Engineer: The target is an alpha/beta hydrolase from Pedobacter.

Target sequence: MKAFYYDIEPYKIEASGMSLTVLPMEDGTYRVCHFGNVVADLYPEITAAGIYWNGFGQLPLWFAEEIGQQIYACEI

Starting antibody Fv, with heavy (HC) and light (LC) chains each numbered sequentially: VH: QVQLVQSGAELKKPGSSVKVSCKASGYTSTNFYINWVKQAPGQGLEWIGRINTGDGETHYNQDFKDKATLTVDKSTNTAYMELSSLRSEDTAVYYCARNLLHALIDWGQGTLVTVSS VL: DIQMTQSPSTLSASVGDRVTITCKASENIIFRLSWYQQKPGKAPKLLIYGASKLLTGVPSRFSGSGSGTDFTLTISSLQPDDFATYYCGQVVKKRSTFGQGTKVEVK

Predicted starting complex, target first:
């Protein structure tokens, strides 16, 4: 399934000692994977106060925020 | 919330230089860039470059690499753009803008720089 | 560099019209596109980010669509406050580029 996104370059991030793969999706979400398993489809909400990351599902908020910070660093 | 306030209008002679300031308020430290954008009279938006407010890292539009110099003063939270060797085609309104991800969310009010003999 | 091409350059419309502006990127930028509104004598203001997401406070008559290289801004029912110039823009690969603008003016 992920092989069909060859023209979209995934990248790696590190969060809490875990190596994660991030795939930017055409619908504006960032698919986050650990060893090929999807752990979240995060999406940013830009506000006057900054960026709020949604879509973390069952992830703890602190972890979703850490992942979001790593995505931000790659995307700017 | 976040506000970008730019220095006032400038009237300059050809060959001189000008330094425009962009003071940011209403936030503390976040890793973001201040972008500079030129708009000549009756024209569209042209990106000049950007500077990271934390570490001073810069990226320039190649067309402005020898024209513009971007700096930041972290103690006053102020970004600067200096334009050198001014010519009549440098007459424009210059904006600073903060990007978050892929959007320029906050814009300064603009600084008119007029270059005339 | 990624080039952004808007069309049309100028659009004449009446209050109540559905207005559509297009933006084409020279490379695949996925969803990394924003739309700005600018009125004379004022700074541009962000309307839409991530191709389709409305910034808080932007009226719901504005919508954005598209991904990859082809993007659209739609105003479902034009209001007097919407006569302005609109720009698409992107901030990827450590630089920003803008379309040339679309002026929406009174028919």
């Amino acid at each position: 399934m992920k092989a069909f996104y060859y023209d979209i370059e995934p990248y790696k991030i590190e969060a809490s000692g875990m190596s994660l793969t991030v795939l930017p999706m055409e619908d504006g979400t960032y698919r986050v994977c650990h060893f090929g398993n999807v752990v979240a489809d995060l999406y940013p909400e830009i506000t006057a106060a900054g960026i709020y990351w949604n879509g973390f599902g069952q992830l703890p908020l602190w972890f979703a925020e850490e992942i979001g910070q790593q995505i931000y660093a790659c995307e700017i | 919330q976040v506000q970008l306030v730019q220095s006032g209008a400038e009237l300059k002679k050809p060959g001189s230089s000008v330094k425009v300031s962009c003071k940011a308020s209403g936030y503390t430290s976040t890793n973001f860039y201040i972008n500079w954008v030129k708009q000549a009279p009756g024209q569209g938006l042209e990106w000049i470059g950007r500077i990271n407010t934390g570490d001073g890292e810069t990226h320039y539009n190649q067309d402005f690499k020898d024209k513009a110099t971007l700096t930041v003063d972290k103690s006053t939270n102020t970004a600067y753009m200096e334009l050198s060797s001014l010519r009549s085609e440098d007459t424009a309104v210059y904006y600073c803008a903060r990007n978050l991800l892929h959007a320029l969310i906050d814009w300064g009010q603009g600084t008119l720089v007029t270059v005339s003999s | 560099d990624i080039q952004m091409t808007q069309s049309p350059s100028t659009l004449s419309a009446s209050v109540g019209d559905r207005v559509t502006i297009t933006c084409k990127a020279s490379e695949n930028i996925i969803f990394r596109l924003s739309w700005y509104q600018q009125k004379p004598g004022k700074a541009p203001k962000l309307l839409i980010y991530g191709a389709s997401k409305l910034l808080t406070g932007v009226p719901s008559r504005f919508s954005g669509s598209g991904s990859g290289t082809d993007f659209t801004l739609t105003i479902s029912s034009l209001q007097p406050d919407d006569f302005a110039t609109y720009y698409c823009g992107q901030v990827v690969k450590k630089r920003s580029t803008f379309g040339q603008g679309t002026k929406v003016e009174v028919k």

Analyst: Every structure and binding effect here is a computer prediction rather than a measurement.

Engineer: The first step is HC Y33P, in CDR-H1. Does binding go up, go down or stay flat?

Analyst: Down, by prediction. Proline still rests against the target's Ile76, as tyrosine does, but the pose shifts. The LC picks up contacts with target Tyr6, Ile46 and Ile76, while HC Leu100, HC Leu101 and LC Phe31 lose their packing on target Gly50, Glu75 and Pro24, respectively. Proline may distort the backbone here. The starting design remains the reference.

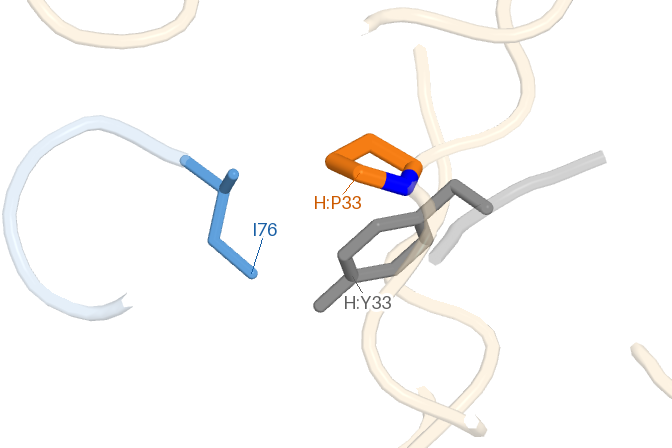
HC Y33P beside target Ile76, with the old side chain gray, the new one orange and target residues blue. Each close-up shows one of several predicted models, with close polar atoms joined by dashes; a bond that most other predictions lack is treated as absent in the text.

Engineer: Would LC L55F, in CDR-L2, bind any differently from the reference?

Analyst: Yes, it is predicted to bind more strongly. Leucine only grazes the target's Ile46, whereas phenylalanine packs against both Ile46 and Thr47. The larger ring probably reaches far enough to bury nonpolar surface on that strand. This variant becomes the reference.

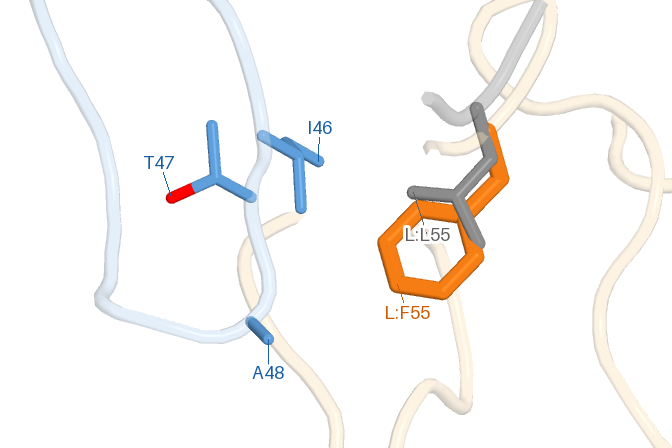
LC L55F with target Ile46, Thr47 and Ala48.

Engineer: Is HC I105T, in CDR-H3, tighter or looser?

Analyst: Neither; modelled binding is about the same. Isoleucine sits against target Ile46, and the smaller, more polar threonine hardly reaches it. Other binder residues also cover Ile46, which may make this contact dispensable. The reference keeps isoleucine.

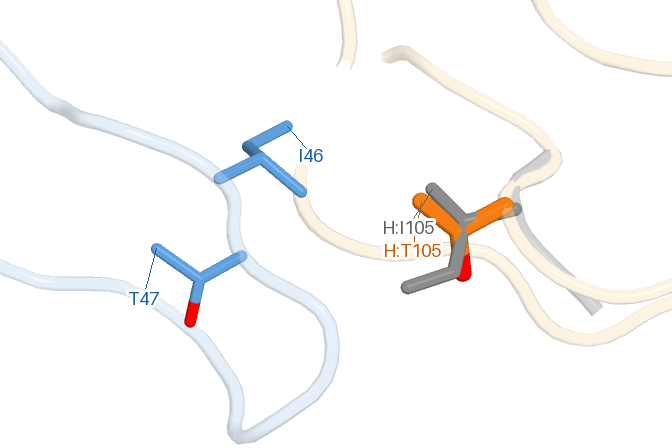
HC I105T with target Ile46 and Thr47.

Engineer: How would binding shift with LC T56S, in CDR-L2?

Analyst: It is not expected to shift. Threonine just brushes target Ile46, and serine, a methyl group shorter, has no lasting contact with the target. There seems to be little to lose here. Threonine stays.

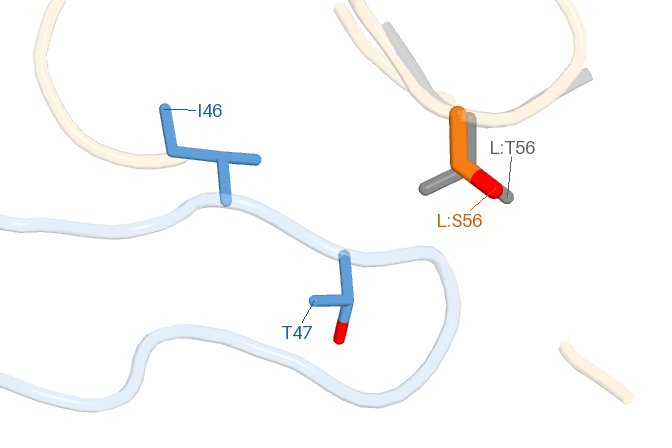
LC T56S with target Ile46 and Thr47.

Engineer: Up, down or flat for LC K53F, in the same loop?

Analyst: Flat, as computed. Lysine hydrogen-bonds to the backbone of target Pro44. Phenylalanine cannot, and lies against target Gly28 and Tyr43 instead. LC Tyr49 takes over the bond to Pro44 and packs on target Glu45, while LC Asn28 meets target Phe4. The exchanges appear to balance, and the reference is unchanged.

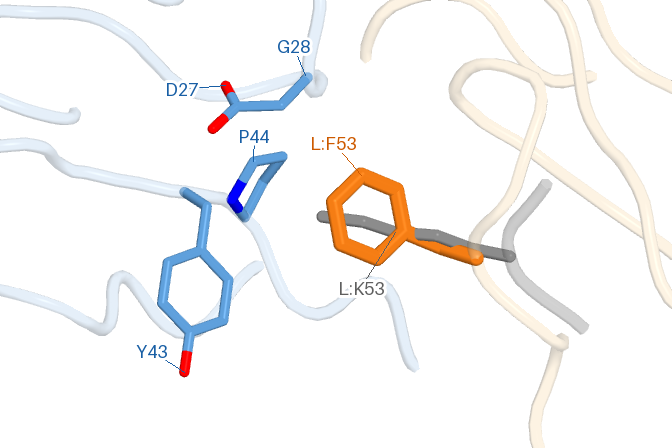
LC K53F with target Asp27, Gly28, Tyr43 and Pro44.

Engineer: Would LC I30V, in CDR-L1, make any difference?

Analyst: Essentially none to predicted binding. Isoleucine contacts the target's loop residues Ile8 and Glu26. The shorter valine keeps only Glu26, but LC Asn28 gains a contact with target Asp7, which may compensate. The edit is not carried forward.

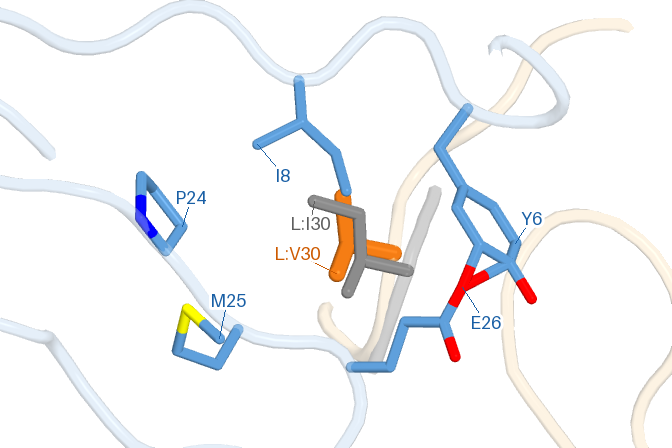
LC I30V with target Tyr6, Ile8, Pro24, Met25 and Glu26.

Engineer: Does HC H102T, in CDR-H3, bind more tightly or more loosely?

Analyst: More loosely, in the prediction. Histidine both packs against and hydrogen-bonds to Glu75, on a target helix. Threonine scarcely touches it, probably because its hydroxyl falls short of the carboxylate. LC Phe31 gains a contact with target Glu26, and LC Lys53 loses its bond to target Pro44. Histidine stays.

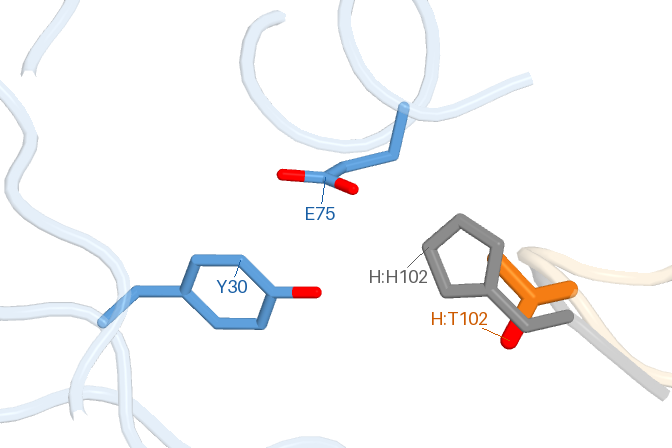
HC H102T with target Tyr30 and Glu75.

Engineer: What happens to binding with HC F32Y, in CDR-H1?

Analyst: The predictions show no real movement. Either ring only skims target Tyr72, so the added hydroxyl seems to find no partner. LC Lys53 again loses its bond to target Pro44, this time at no apparent cost, suggesting that the bond matters little. The reference stands.

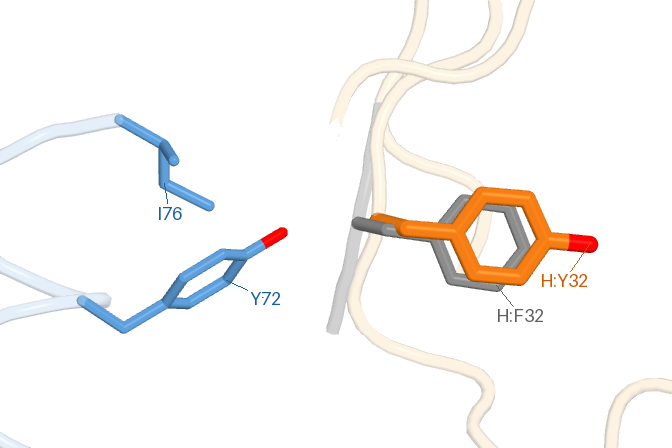
HC F32Y with target Tyr72 and Ile76.

Engineer: Back in CDR-L1, is LC I30L up, down or flat?

Analyst: Predicted binding goes up. Leucine keeps isoleucine's contacts with target Ile8 and Glu26 and also reaches target Pro24. The two side chains are the same size, so shape is the likely reason: leucine branches farther from the backbone, bringing its methyl groups to the proline ring. This edit joins LC L55F in the new reference.

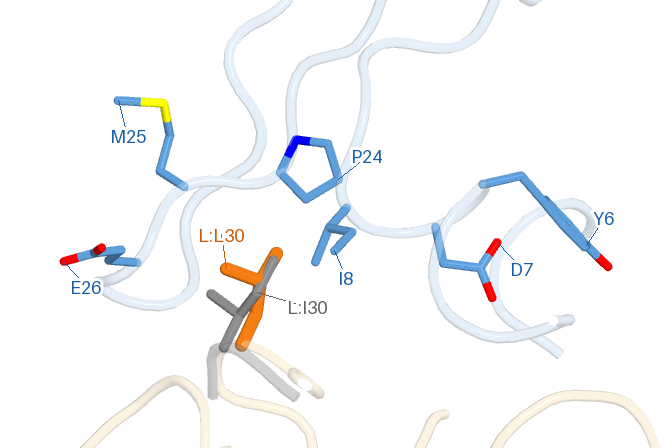
LC I30L with target Tyr6, Asp7, Ile8, Pro24, Met25 and Glu26.

Engineer: Would HC N99Q, in CDR-H3, bind any differently?

Analyst: No, it is computed to bind much like the reference. Asparagine lightly touches target Tyr72. The longer glutamine also grazes target Ile76, but gains no firm packing or hydrogen bond to the target. Asparagine is retained.

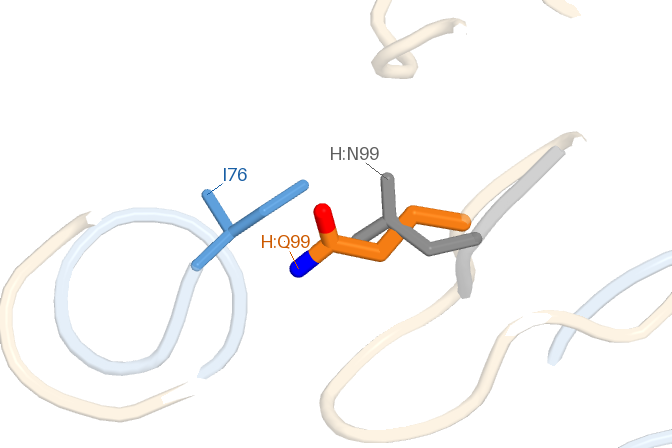
HC N99Q near target Ile76.

Engineer: Tighter or looser with LC F31Y, in CDR-L1?

Analyst: Looser, as modelled. Phenylalanine nestles against target Pro24, Met25, Gly28 and Tyr30. Tyrosine adds a hydrogen bond to Tyr30 but gives up Pro24 and Met25. Accommodating the hydroxyl may displace the ring, costing more in packing than the new bond returns. The reference keeps phenylalanine.

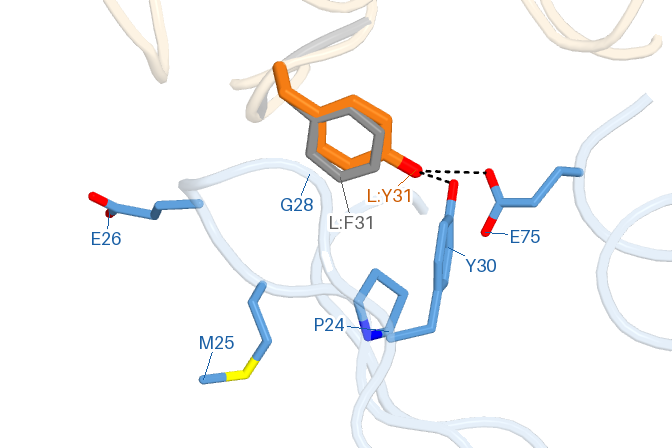
LC F31Y with target Pro24, Met25, Glu26, Gly28, Tyr30 and Glu75.

Engineer: How would binding shift with LC L30Y, next door?

Analyst: It is predicted to weaken sharply. Tyrosine keeps leucine's contact with target Ile8 and hydrogen-bonds to the backbone of target Asp7, but leaves Pro24 and Glu26. The LC Lys53 bond to target Pro44 also goes. Since valine, isoleucine and leucine all fare better, this spot probably suits a compact aliphatic side chain more than a long ring. Leucine stays.

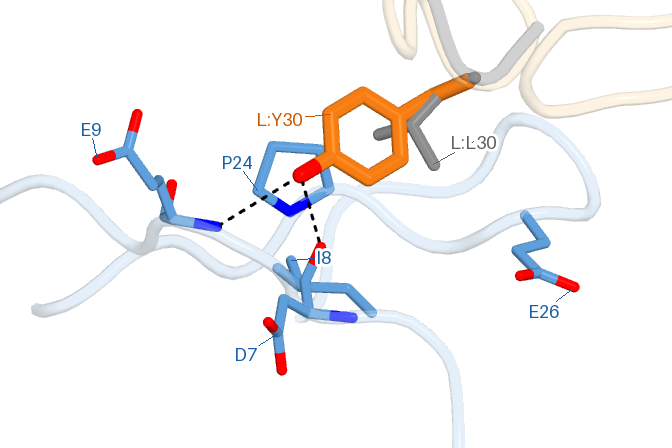
LC L30Y with target Asp7, Ile8, Glu9, Pro24 and Glu26.

Engineer: Up, down or flat for LC Y49W, in the framework?

Analyst: Flat, by prediction. Tyrosine packs on target Ile46 and hydrogen-bonds to its backbone. Tryptophan drops that bond but spreads across target Pro44, Glu45 and Ile46. Elsewhere, LC Val92 gains packing and a backbone hydrogen bond with target Tyr6, while LC Lys53 lets go of Pro44. Gains and losses seem to cancel, so the reference holds.

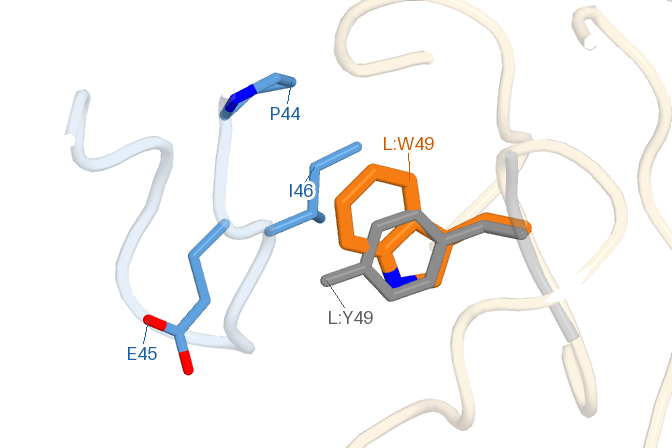
LC Y49W with target Pro44, Glu45 and Ile46.

Engineer: Would HC A103P, in CDR-H3, change binding?

Analyst: Yes, stronger binding is expected. Alanine hardly meets target Ile46, whereas proline's ring packs against it. That comes with the loss of contacts between HC Leu101 and target Ile51, and between HC Ile105 and Ile46. Proline may supply useful nonpolar surface and also steady the loop. This variant becomes the reference.

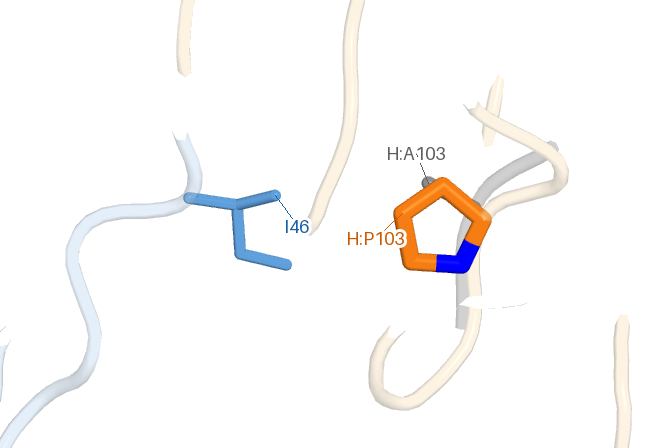
HC A103P beside target Ile46.

Engineer: Does HC N99I, in the same loop, bind more tightly or more loosely?

Analyst: The prediction is looser binding. Asparagine now brushes target Tyr72 and Ile76, and isoleucine brushes only Tyr72. Such faint contacts do not explain the drop. With glutamine tolerated earlier, the loop may prefer a polar side chain without branching near the backbone. The edit is dropped.

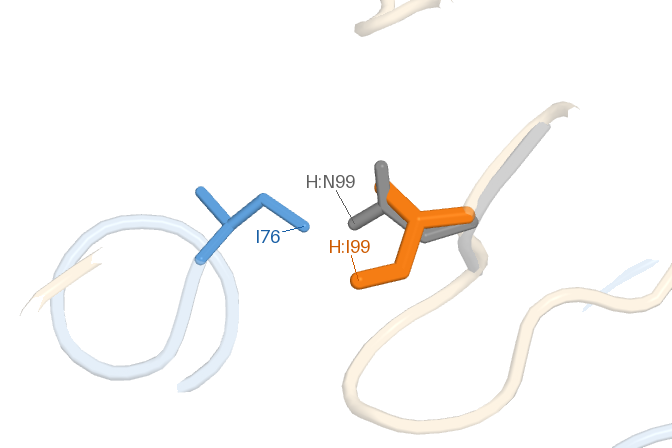
HC N99I near target Ile76.

Engineer: Which design is best overall?

Analyst: The one carrying LC L55F, LC I30L and HC A103P. It is predicted to bind far better than the starting design, and its interface is modelled with confidence.

Final sequence: VH: QVQLVQSGAELKKPGSSVKVSCKASGYTSTNFYINWVKQAPGQGLEWIGRINTGDGETHYNQDFKDKATLTVDKSTNTAYMELSSLRSEDTAVYYCARNLLHPLIDWGQGTLVTVSS VL: DIQMTQSPSTLSASVGDRVTITCKASENILFRLSWYQQKPGKAPKLLIYGASKLFTGVPSRFSGSGSGTDFTLTISSLQPDDFATYYCGQVVKKRSTFGQGTKVEVK

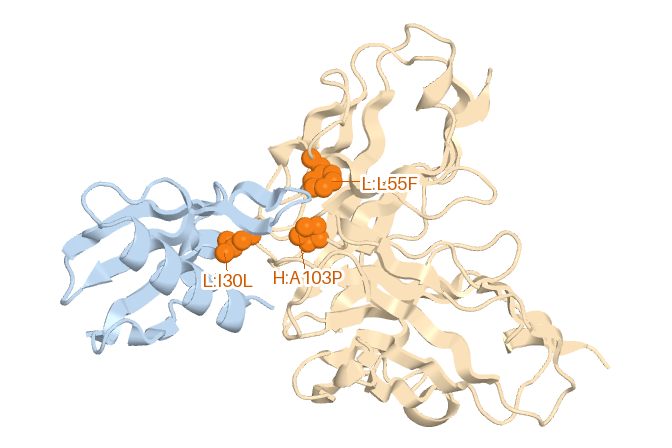
The final complex, with the target pale blue, the binder pale orange and side chains that differ from the start as orange spheres.

Engineer: What does this target want from a binder?

Analyst: The predictions favor close nonpolar packing around the target's Ile46. HC Leu100, Leu101 and Pro103 meet it, as do LC Tyr49 and Phe55. Aliphatic side chains and proline serve on the HC side, and aromatic rings on the LC side.

Around target Pro24, they favor leucine at LC position 30 and phenylalanine at LC position 31. Tyrosine at either lowers predicted binding despite adding a hydrogen bond.

Target Glu75 takes polar partners: a hydrogen bond from HC His102 and a salt bridge from LC Arg32. At target Ile76, HC Tyr33 packs and HC Arg50 bonds to the backbone. Neither arginine is varied, so their importance is inferred from structure alone.

The substitutions tried at HC positions 32 and 105 and LC positions 49, 53 and 56 make little difference. The predictions argue against proline at HC position 33, isoleucine at HC position 99, threonine at HC position 102, and trading snug packing near target Pro24 for a hydrogen bond.